The target is a regulatory protein from Salmonella enterica, or possibly one domain of it. The site combines an N-terminal stretch around Leu4 to Met8 with a largely greasy helical surface that includes Leu11, Leu48, Lys72 and Val76.

Target sequence: MNLLQMDMNLLKVLYVLLETGSTGKTAQKLALSPSAVSHALMRLRDALHDPLFRREGNRQIPTPYAQALRDKLTPVFVSLNGGAVWR

Starting nanobody: DVQLVESGGGLVQPGGSLRLSCAASESTLSNHVMAWYRQGPGEQRELVAVIVDDRLTAYADSVKGRFTISRDNAKNMVYLLMSNLRPEDTAVYYCNRGNLGPWGQGTQVTVSS

A model of the two together, with the target as the first chain:
């Protein structure tokens, strides 16, 4: 157990950012402020010891580690019928 | 391809504790993300807890502060420590690498006075 126990909603920020490639779209989808998304990403970077994304213009490009997490997180958050289960 | 066997369930009183175990047939080191789900009678399977490597855990609101997910990669084990159990925690508990089959049989947890 470590100090970075999170509720499921914070992990959802990572998943949605992987999907959208945009902190702005992520904030809109989750009804959060852009600063809340940025703060969540900082906490995730600290916890996972990886930058997770690098900025390229107006897009967020996942690191190899973050892309590997996307492939593993998708089945966790997607129901057997292909919908999201993170509500 | 990976066999997961859940154990450690049982009948407990409200306020009680249990530790569930999930034994994997292959190394869990190759699985960044492991999760516990539960399913009550007539209900859909719901996500309870997630662990990302040995660094980050996340919980459903209904169990946050009461349940702790952990892993021991040397033993190929994932655990769910449940405390302050309530009747609404009654369910069959499953571990998985997300929503990927095959699912194991699960382990029954019944919280009743």
């Amino acid at each position: 157990m470590n100090l970075l126990q999170m509720d499921m909603n914070l992990l959802k920020v990572l998943y949605v950012l992987l999907e959208t490639g945009s902190t702005g779209k992520t904030a809109q989808k989750l009804a959060l402020s852009p600063s809340a998304v940025s703060h969540a990403l900082m906490r995730l970077r600290d916890a996972l010891h990886d930058p997770l994304f690098r900025r390229e213009g107006n897009r967020q490009i996942p690191t190899p580690y973050a892309q590997a997490l996307r492939d593993k997180l998708t089945p966790v958050f997607v129901s057997l019928n292909g919908g999201a289960v993170w509500r | 391809d990976v066999q997961l066997v859940e154990s450690g369930g049982g009948l407990v009183q409200p306020g009680g504790s249990l530790r569930l175990s999930c034994a994997a047939s292959e190394s869990t080191l190759s699985n960044h993300v492991m999760a516990w789900y539960r399913q009550g009678p007539g209900e859909q399977r719901e996500l309870v807890a997630v662990i990302v490597d040995d660094r980050l855990t996340a919980y459903a609101d209904s169990v946050k502060g009461r349940f702790t997910i952990s892993r021991d990669n040397a033993k190929n084990m994932v655990y769910l420590l449940m405390s302050n159990l309530r009747p609404e925690d009654t369910a069959v508990y499953y571990c998985n690498r997300g929503n990927l089959g095959p699912w194991g049989q699960g382990t029954q947890v019944t919280v009743s006075s």

Numbering runs sequentially along each chain, with no antibody scheme. All structures and outcomes here are computed, with no affinity measurements behind them. Every change is in the nanobody, and each variant is built on and compared with the best design so far.

Problem: What does R55G do in CDR2?

Solution: R55G gives a far poorer predicted binder. Arg55 lies against the target's Leu48 and His49 and hydrogen-bonds to the Leu48 backbone. With glycine, no reliable pose emerges, perhaps because it removes the side chain and loosens the loop.

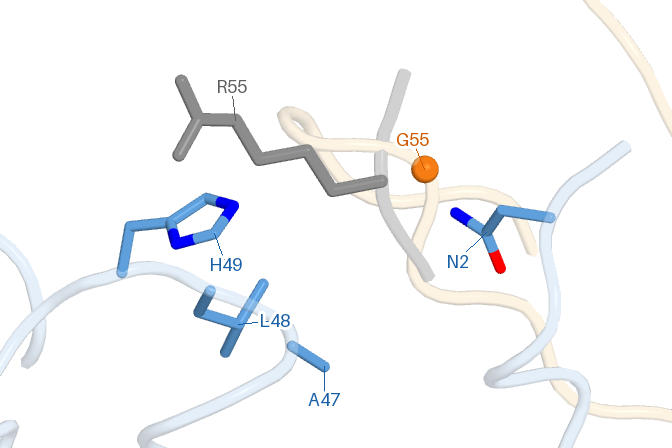
R55G laid onto the earlier pose near target Leu48 and His49, with the old side chain gray, the new orange and target residues blue. Here and below, any dashes link polar atoms that lie close in one sampled model; the discussion ignores those that don't recur across predictions.

Problem: How do V33P in CDR1 and R97K in CDR3 fare together?

Solution: Predicted affinity is higher, and both are carried forward. Val33 touches target Lys72 and Leu73, while Pro33 keeps only Lys72; neither residue at 97 makes steady contact. The binder's Val50 shifts from target Leu11 to Val76, and its Val52 from Leu48 to Lys72 and Leu73. This reseating may help, but neither change can be credited alone.

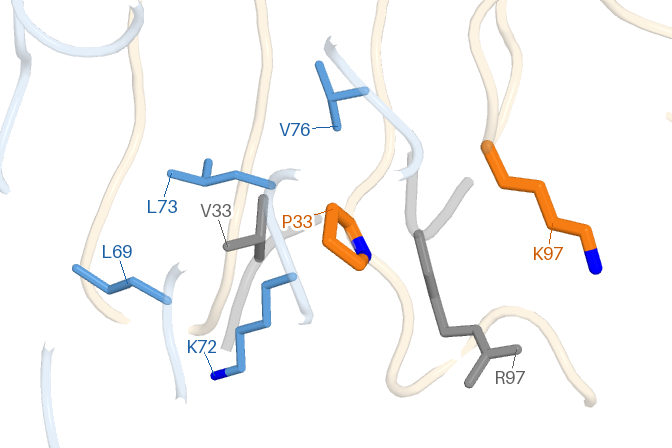
V33P and R97K with target Leu69, Lys72, Leu73 and Val76.

Problem: What about D53Y with L100I?

Solution: The pair is predicted to be very harmful. Asp53 now forms a salt bridge with target Lys72, while Leu100 only grazes target Ser79. The variant cannot be placed confidently. Losing the negative charge is the likelier cause, though the changes are not separated.

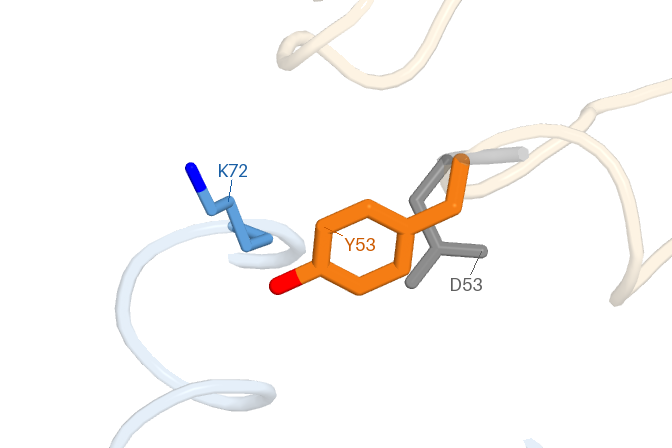
D53Y beside target Lys72.

Problem: How does CDR2 take A58V and Y59S?

Solution: This variant underperforms in silico. Val58 keeps alanine's contacts with target Met8 and Leu11 but trades Met6 for Asp7. Tyr59 rests on target Gln5 and pairs its backbone with Met6 and Met8, whereas Ser59 merely brushes Met8. The pose shifts, adding CDR1 contacts but breaking the salt bridge to target Lys72.

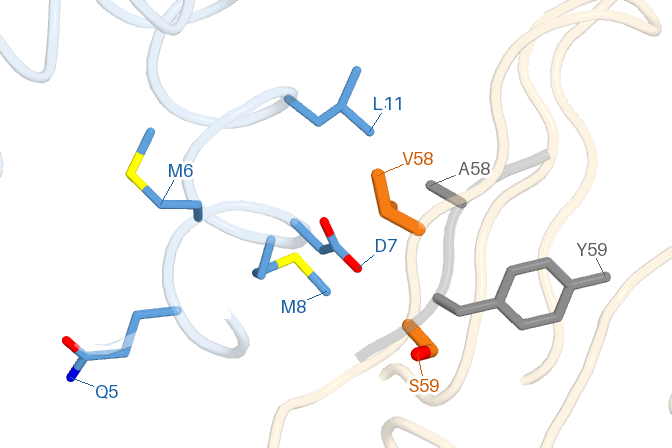
A58V and Y59S with target Gln5 through Met8 and Leu11.

Problem: What if A58V comes with D54E?

Solution: A much weaker binder is expected, and no dependable pose is found. Asp54 hardly reaches target Leu3, while Ala58 nestles among target Met6, Met8 and Leu11. A branched valine may crowd that spot, although it is never tested alone.

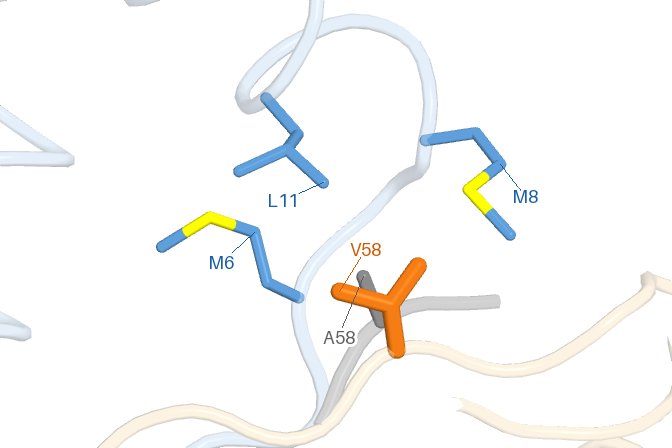
A58V among target Met6, Met8 and Leu11.

Problem: What does D53W do by itself?

Solution: Predicted affinity is far lower, and the pose becomes uncertain. Tryptophan is bulky and uncharged, so it cannot reproduce Asp53's salt bridge to target Lys72. As with tyrosine, lost charge, added bulk or both may be responsible.

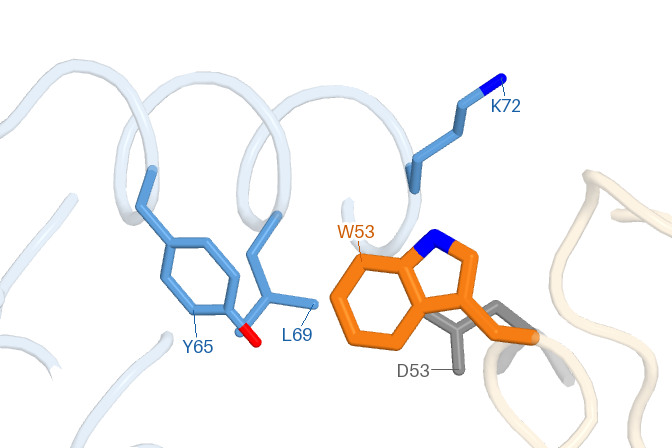
D53W near target Tyr65, Leu69 and Lys72.

Problem: How do L56D and Y59A fare?

Solution: Together they underperform badly in silico, leaving no trustworthy pose. Leu56 sits against target Leu4, Met6 and Leu48, an oily setting ill suited to a carboxylate. Alanine also removes the Tyr59 ring from target Gln5, so either change could contribute.

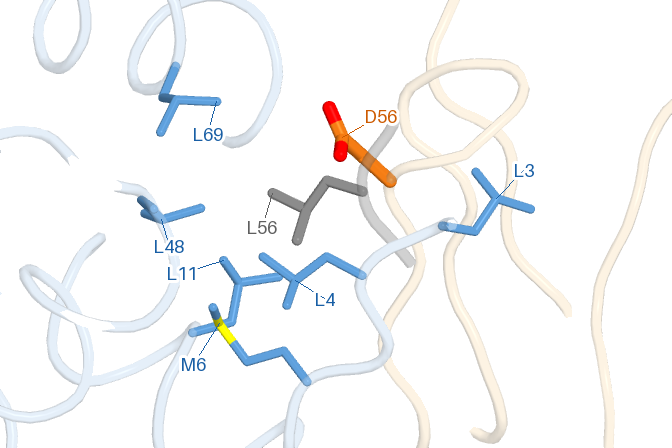
L56D laid onto the earlier pose, near target Leu4, Met6 and Leu48.

Problem: What happens when D54E joins Y59F?

Solution: The result is a better predicted binder, and both changes stay. Glu54 only skims target Leu3, as aspartate does. Phe59 retains the Gln5 contact and the backbone bonds to target Met6 and Met8, so the hydroxyl looks dispensable. The binder's Leu100 gains target Val78, but the contacts do not clearly explain the improvement. Tolerance of Glu54 here casts further suspicion on A58V.

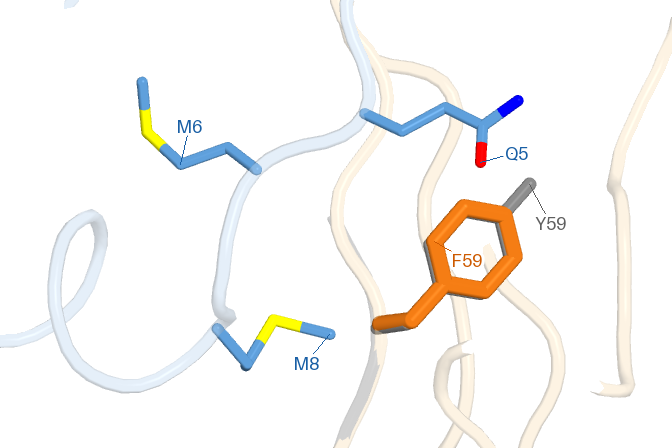
Y59F with target Gln5, Met6 and Met8.

Problem: What does N99P do in CDR3?

Solution: N99P is predicted to be helpful and joins the best design so far. Asn99 hydrogen-bonds to the backbone of target Pro75 and Val78; proline gives up those bonds and lies against Val78 and Leu80. Elsewhere, the binder's Asp53 gains packing with target Lys72, and its Leu47 loses target Val76. A rigid, nonpolar ring plausibly suits this greasy patch.

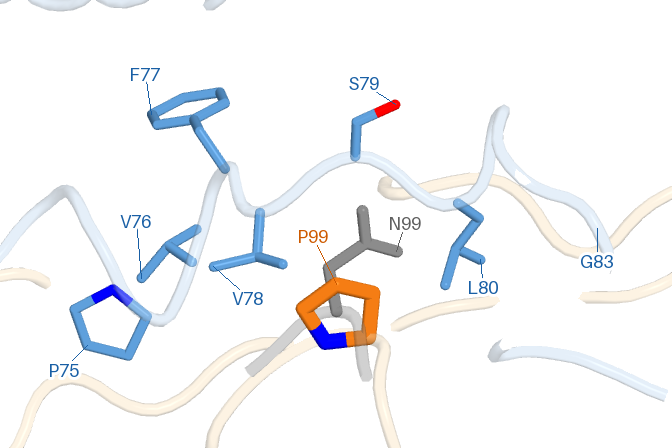
N99P beside the target stretch from Pro75 to Leu80.

Problem: What is the effect of R55Y?

Solution: R55Y is predicted to be harmless, with no gain, and is not kept. Arg55 now binds through its backbone to the backbone of target Leu4, and tyrosine does the same. That may explain why the charge is unnecessary.

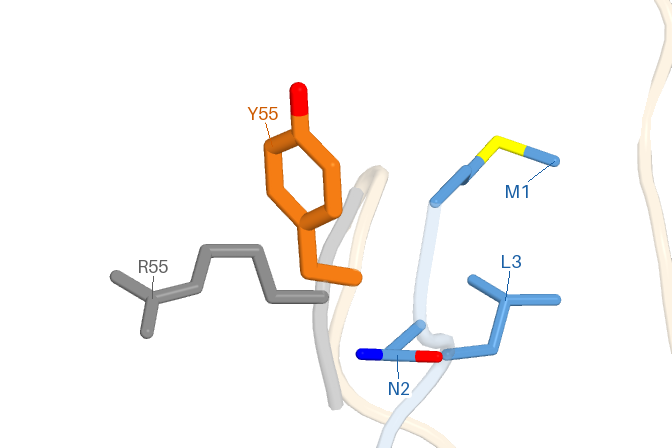
R55Y near target Met1, Asn2 and Leu3.

Problem: What about I51S with T57N?

Solution: Predicted affinity is lower. Position 51 has no steady target contact either way. Asn57 preserves the backbone pairing with target Leu4 and Met6, but loses threonine's contact with Leu3 and its side-chain hydrogen bond to the Leu4 backbone. Those losses may matter, though Ser51 could also unsettle the nanobody's fold.

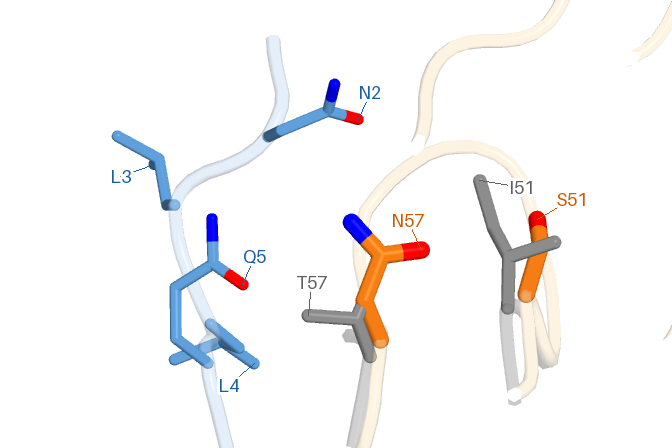
T57N and I51S with target Asn2 through Gln5.

Problem: How does the charge reversal E54R fare?

Solution: It makes a poorer predicted binder. Glutamate and arginine both make only glancing contact with target Leu3, so the contacts offer no explanation.

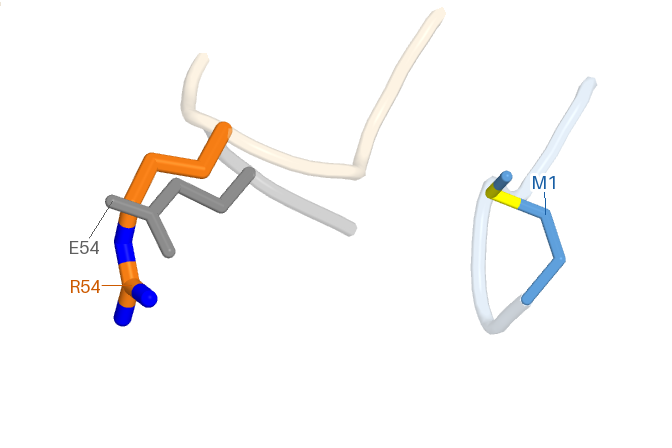
E54R near target Met1.

Problem: What if R55Y is paired with K97I?

Solution: Predicted affinity is essentially unchanged, and neither is adopted. Tyr55 keeps the backbone bond to target Leu4 and adds contact with Met1. Ile97, like lysine, just brushes target Pro75 and Val76, while the binder's His32 loses Pro75.

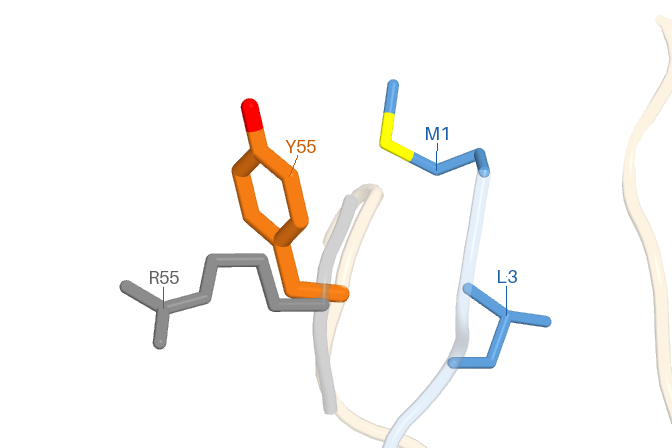
R55Y with target Met1 and Leu3.

Problem: How do V50I and D53G fare together?

Solution: The variant is expected to be a far weaker binder, with no convincing pose. Val50 fits against target Met8 and Val76, where isoleucine adds bulk. Glycine removes Asp53's packing and salt bridge with target Lys72. This suggests that missing charge matters even without a large ring, but V50I may share the blame.

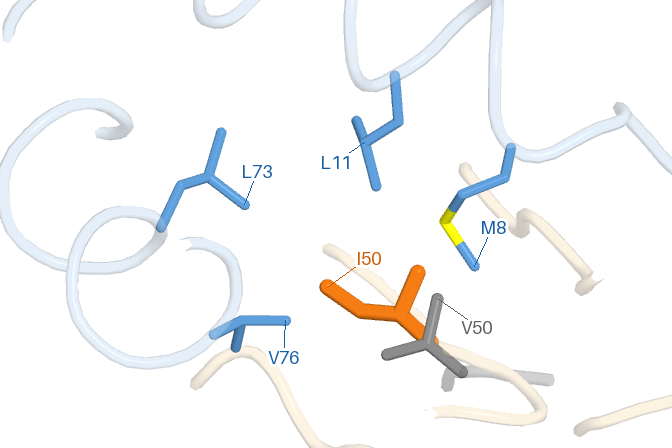
V50I among target Met8, Leu11, Leu73 and Val76.

Problem: What does P33F do in CDR1?

Solution: It is predicted to be very harmful. Pro33 now touches target Lys72 and Val76; phenylalanine swaps Lys72 for Pro75. The binder's Val50 loses target Val76 and its Leu56 loses target Leu48, while the framework picks up target Ala84 and Val85. The large ring seems to pry the nanobody out of its seat.

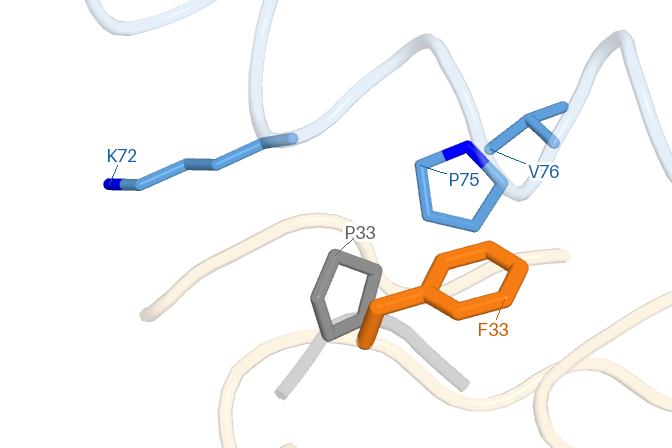
P33F with target Lys72, Pro75 and Val76.

Problem: What does L56D do on its own?

Solution: Predicted affinity is much lower, and no pose is reliable. This isolates the loss of leucine against target Leu4, Met6 and Leu48. Aspartate would have to shed water to enter that nonpolar pocket, a likely reason for the drop.

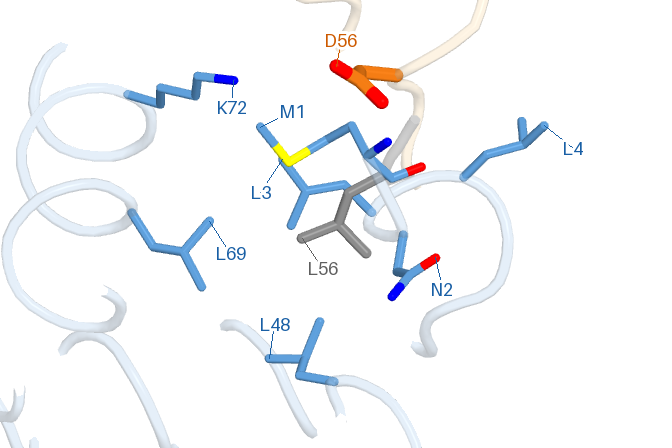
L56D near target Leu3, Leu4, Leu48 and Leu69.

Problem: What about V52I with F59Y?

Solution: The pair performs about equally in silico and is not retained. Ile52 touches target Lys72 and Leu73 just as valine does. Tyr59 matches phenylalanine's contact with target Gln5 and its backbone bonds to Met6 and Met8.

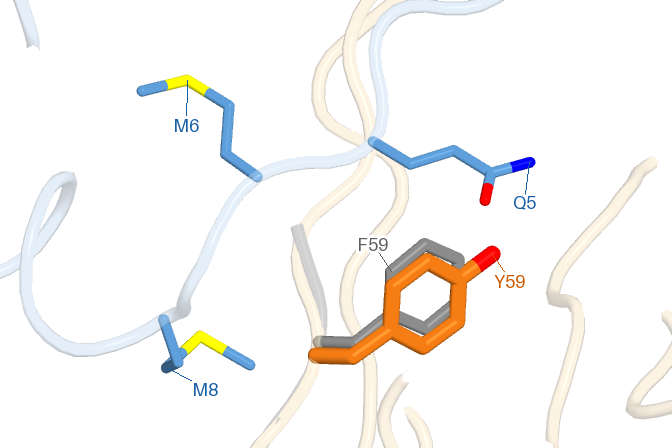
F59Y with target Gln5, Met6 and Met8.

Problem: What is the effect of T57K?

Solution: T57K yields a far poorer predicted binder. Lysine keeps the backbone bond to target Met6 but loses threonine's Leu3 contact and its hydrogen bonds to Leu4. The neighboring Leu56 also slips from target Leu4 toward Leu11. Threonine's short, branched, hydroxyl-bearing side chain appears to secure this strand pairing.

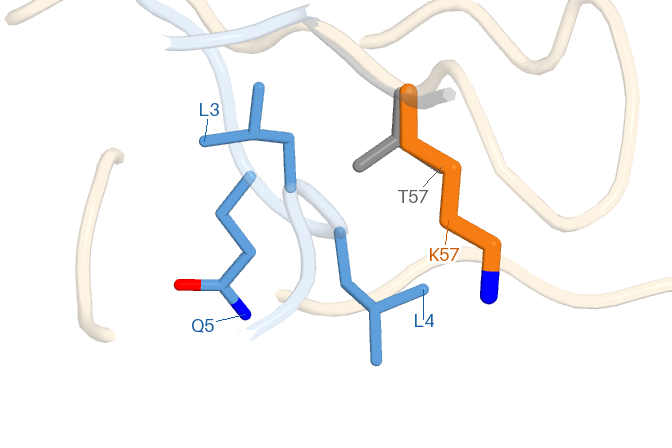
T57K with target Leu3, Leu4 and Gln5.

The best design overall carries V33P, D54E, Y59F, R97K and N99P. It is a far better predicted binder than the start, with a moderately confident modelled interface.

Final nanobody: DVQLVESGGGLVQPGGSLRLSCAASESTLSNHPMAWYRQGPGEQRELVAVIVDERLTAFADSVKGRFTISRDNAKNMVYLLMSNLRPEDTAVYYCNKGPLGPWGQGTQVTVSS

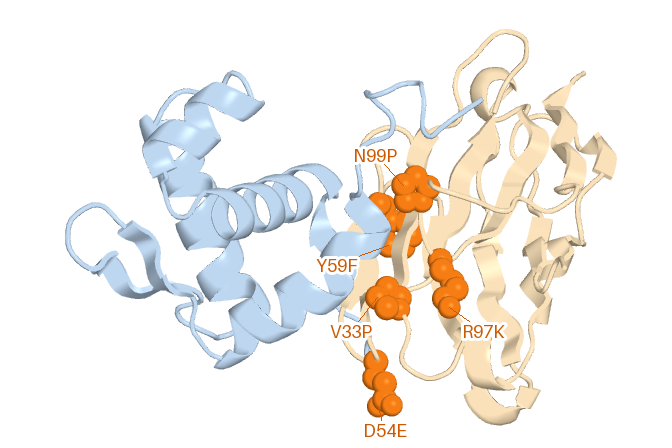
The final complex, with the target pale blue, the binder pale orange and side chains that differ from the start as orange spheres.

For this target, the predictions favor a CDR2 that pairs its backbone, through positions 55, 57 and 59, with the target's Leu4, Met6 and Met8. Along that strand they favor leucine at 56 for the hydrophobic pocket, threonine at 57 for its extra hydrogen bond, probably a small alanine at 58, and either aromatic ring tried at 59. Position 55 accepts arginine or tyrosine.

Against the target's helical surface, they favor Asp53 opposite target Lys72, compact nonpolar side chains at 33, 50 and 52, and proline at 99 beside target Val78 and Leu80. They argue against a bulky ring at 33, replacing the acid at 53, arginine at 54, glycine at 55, aspartate at 56 and lysine at 57.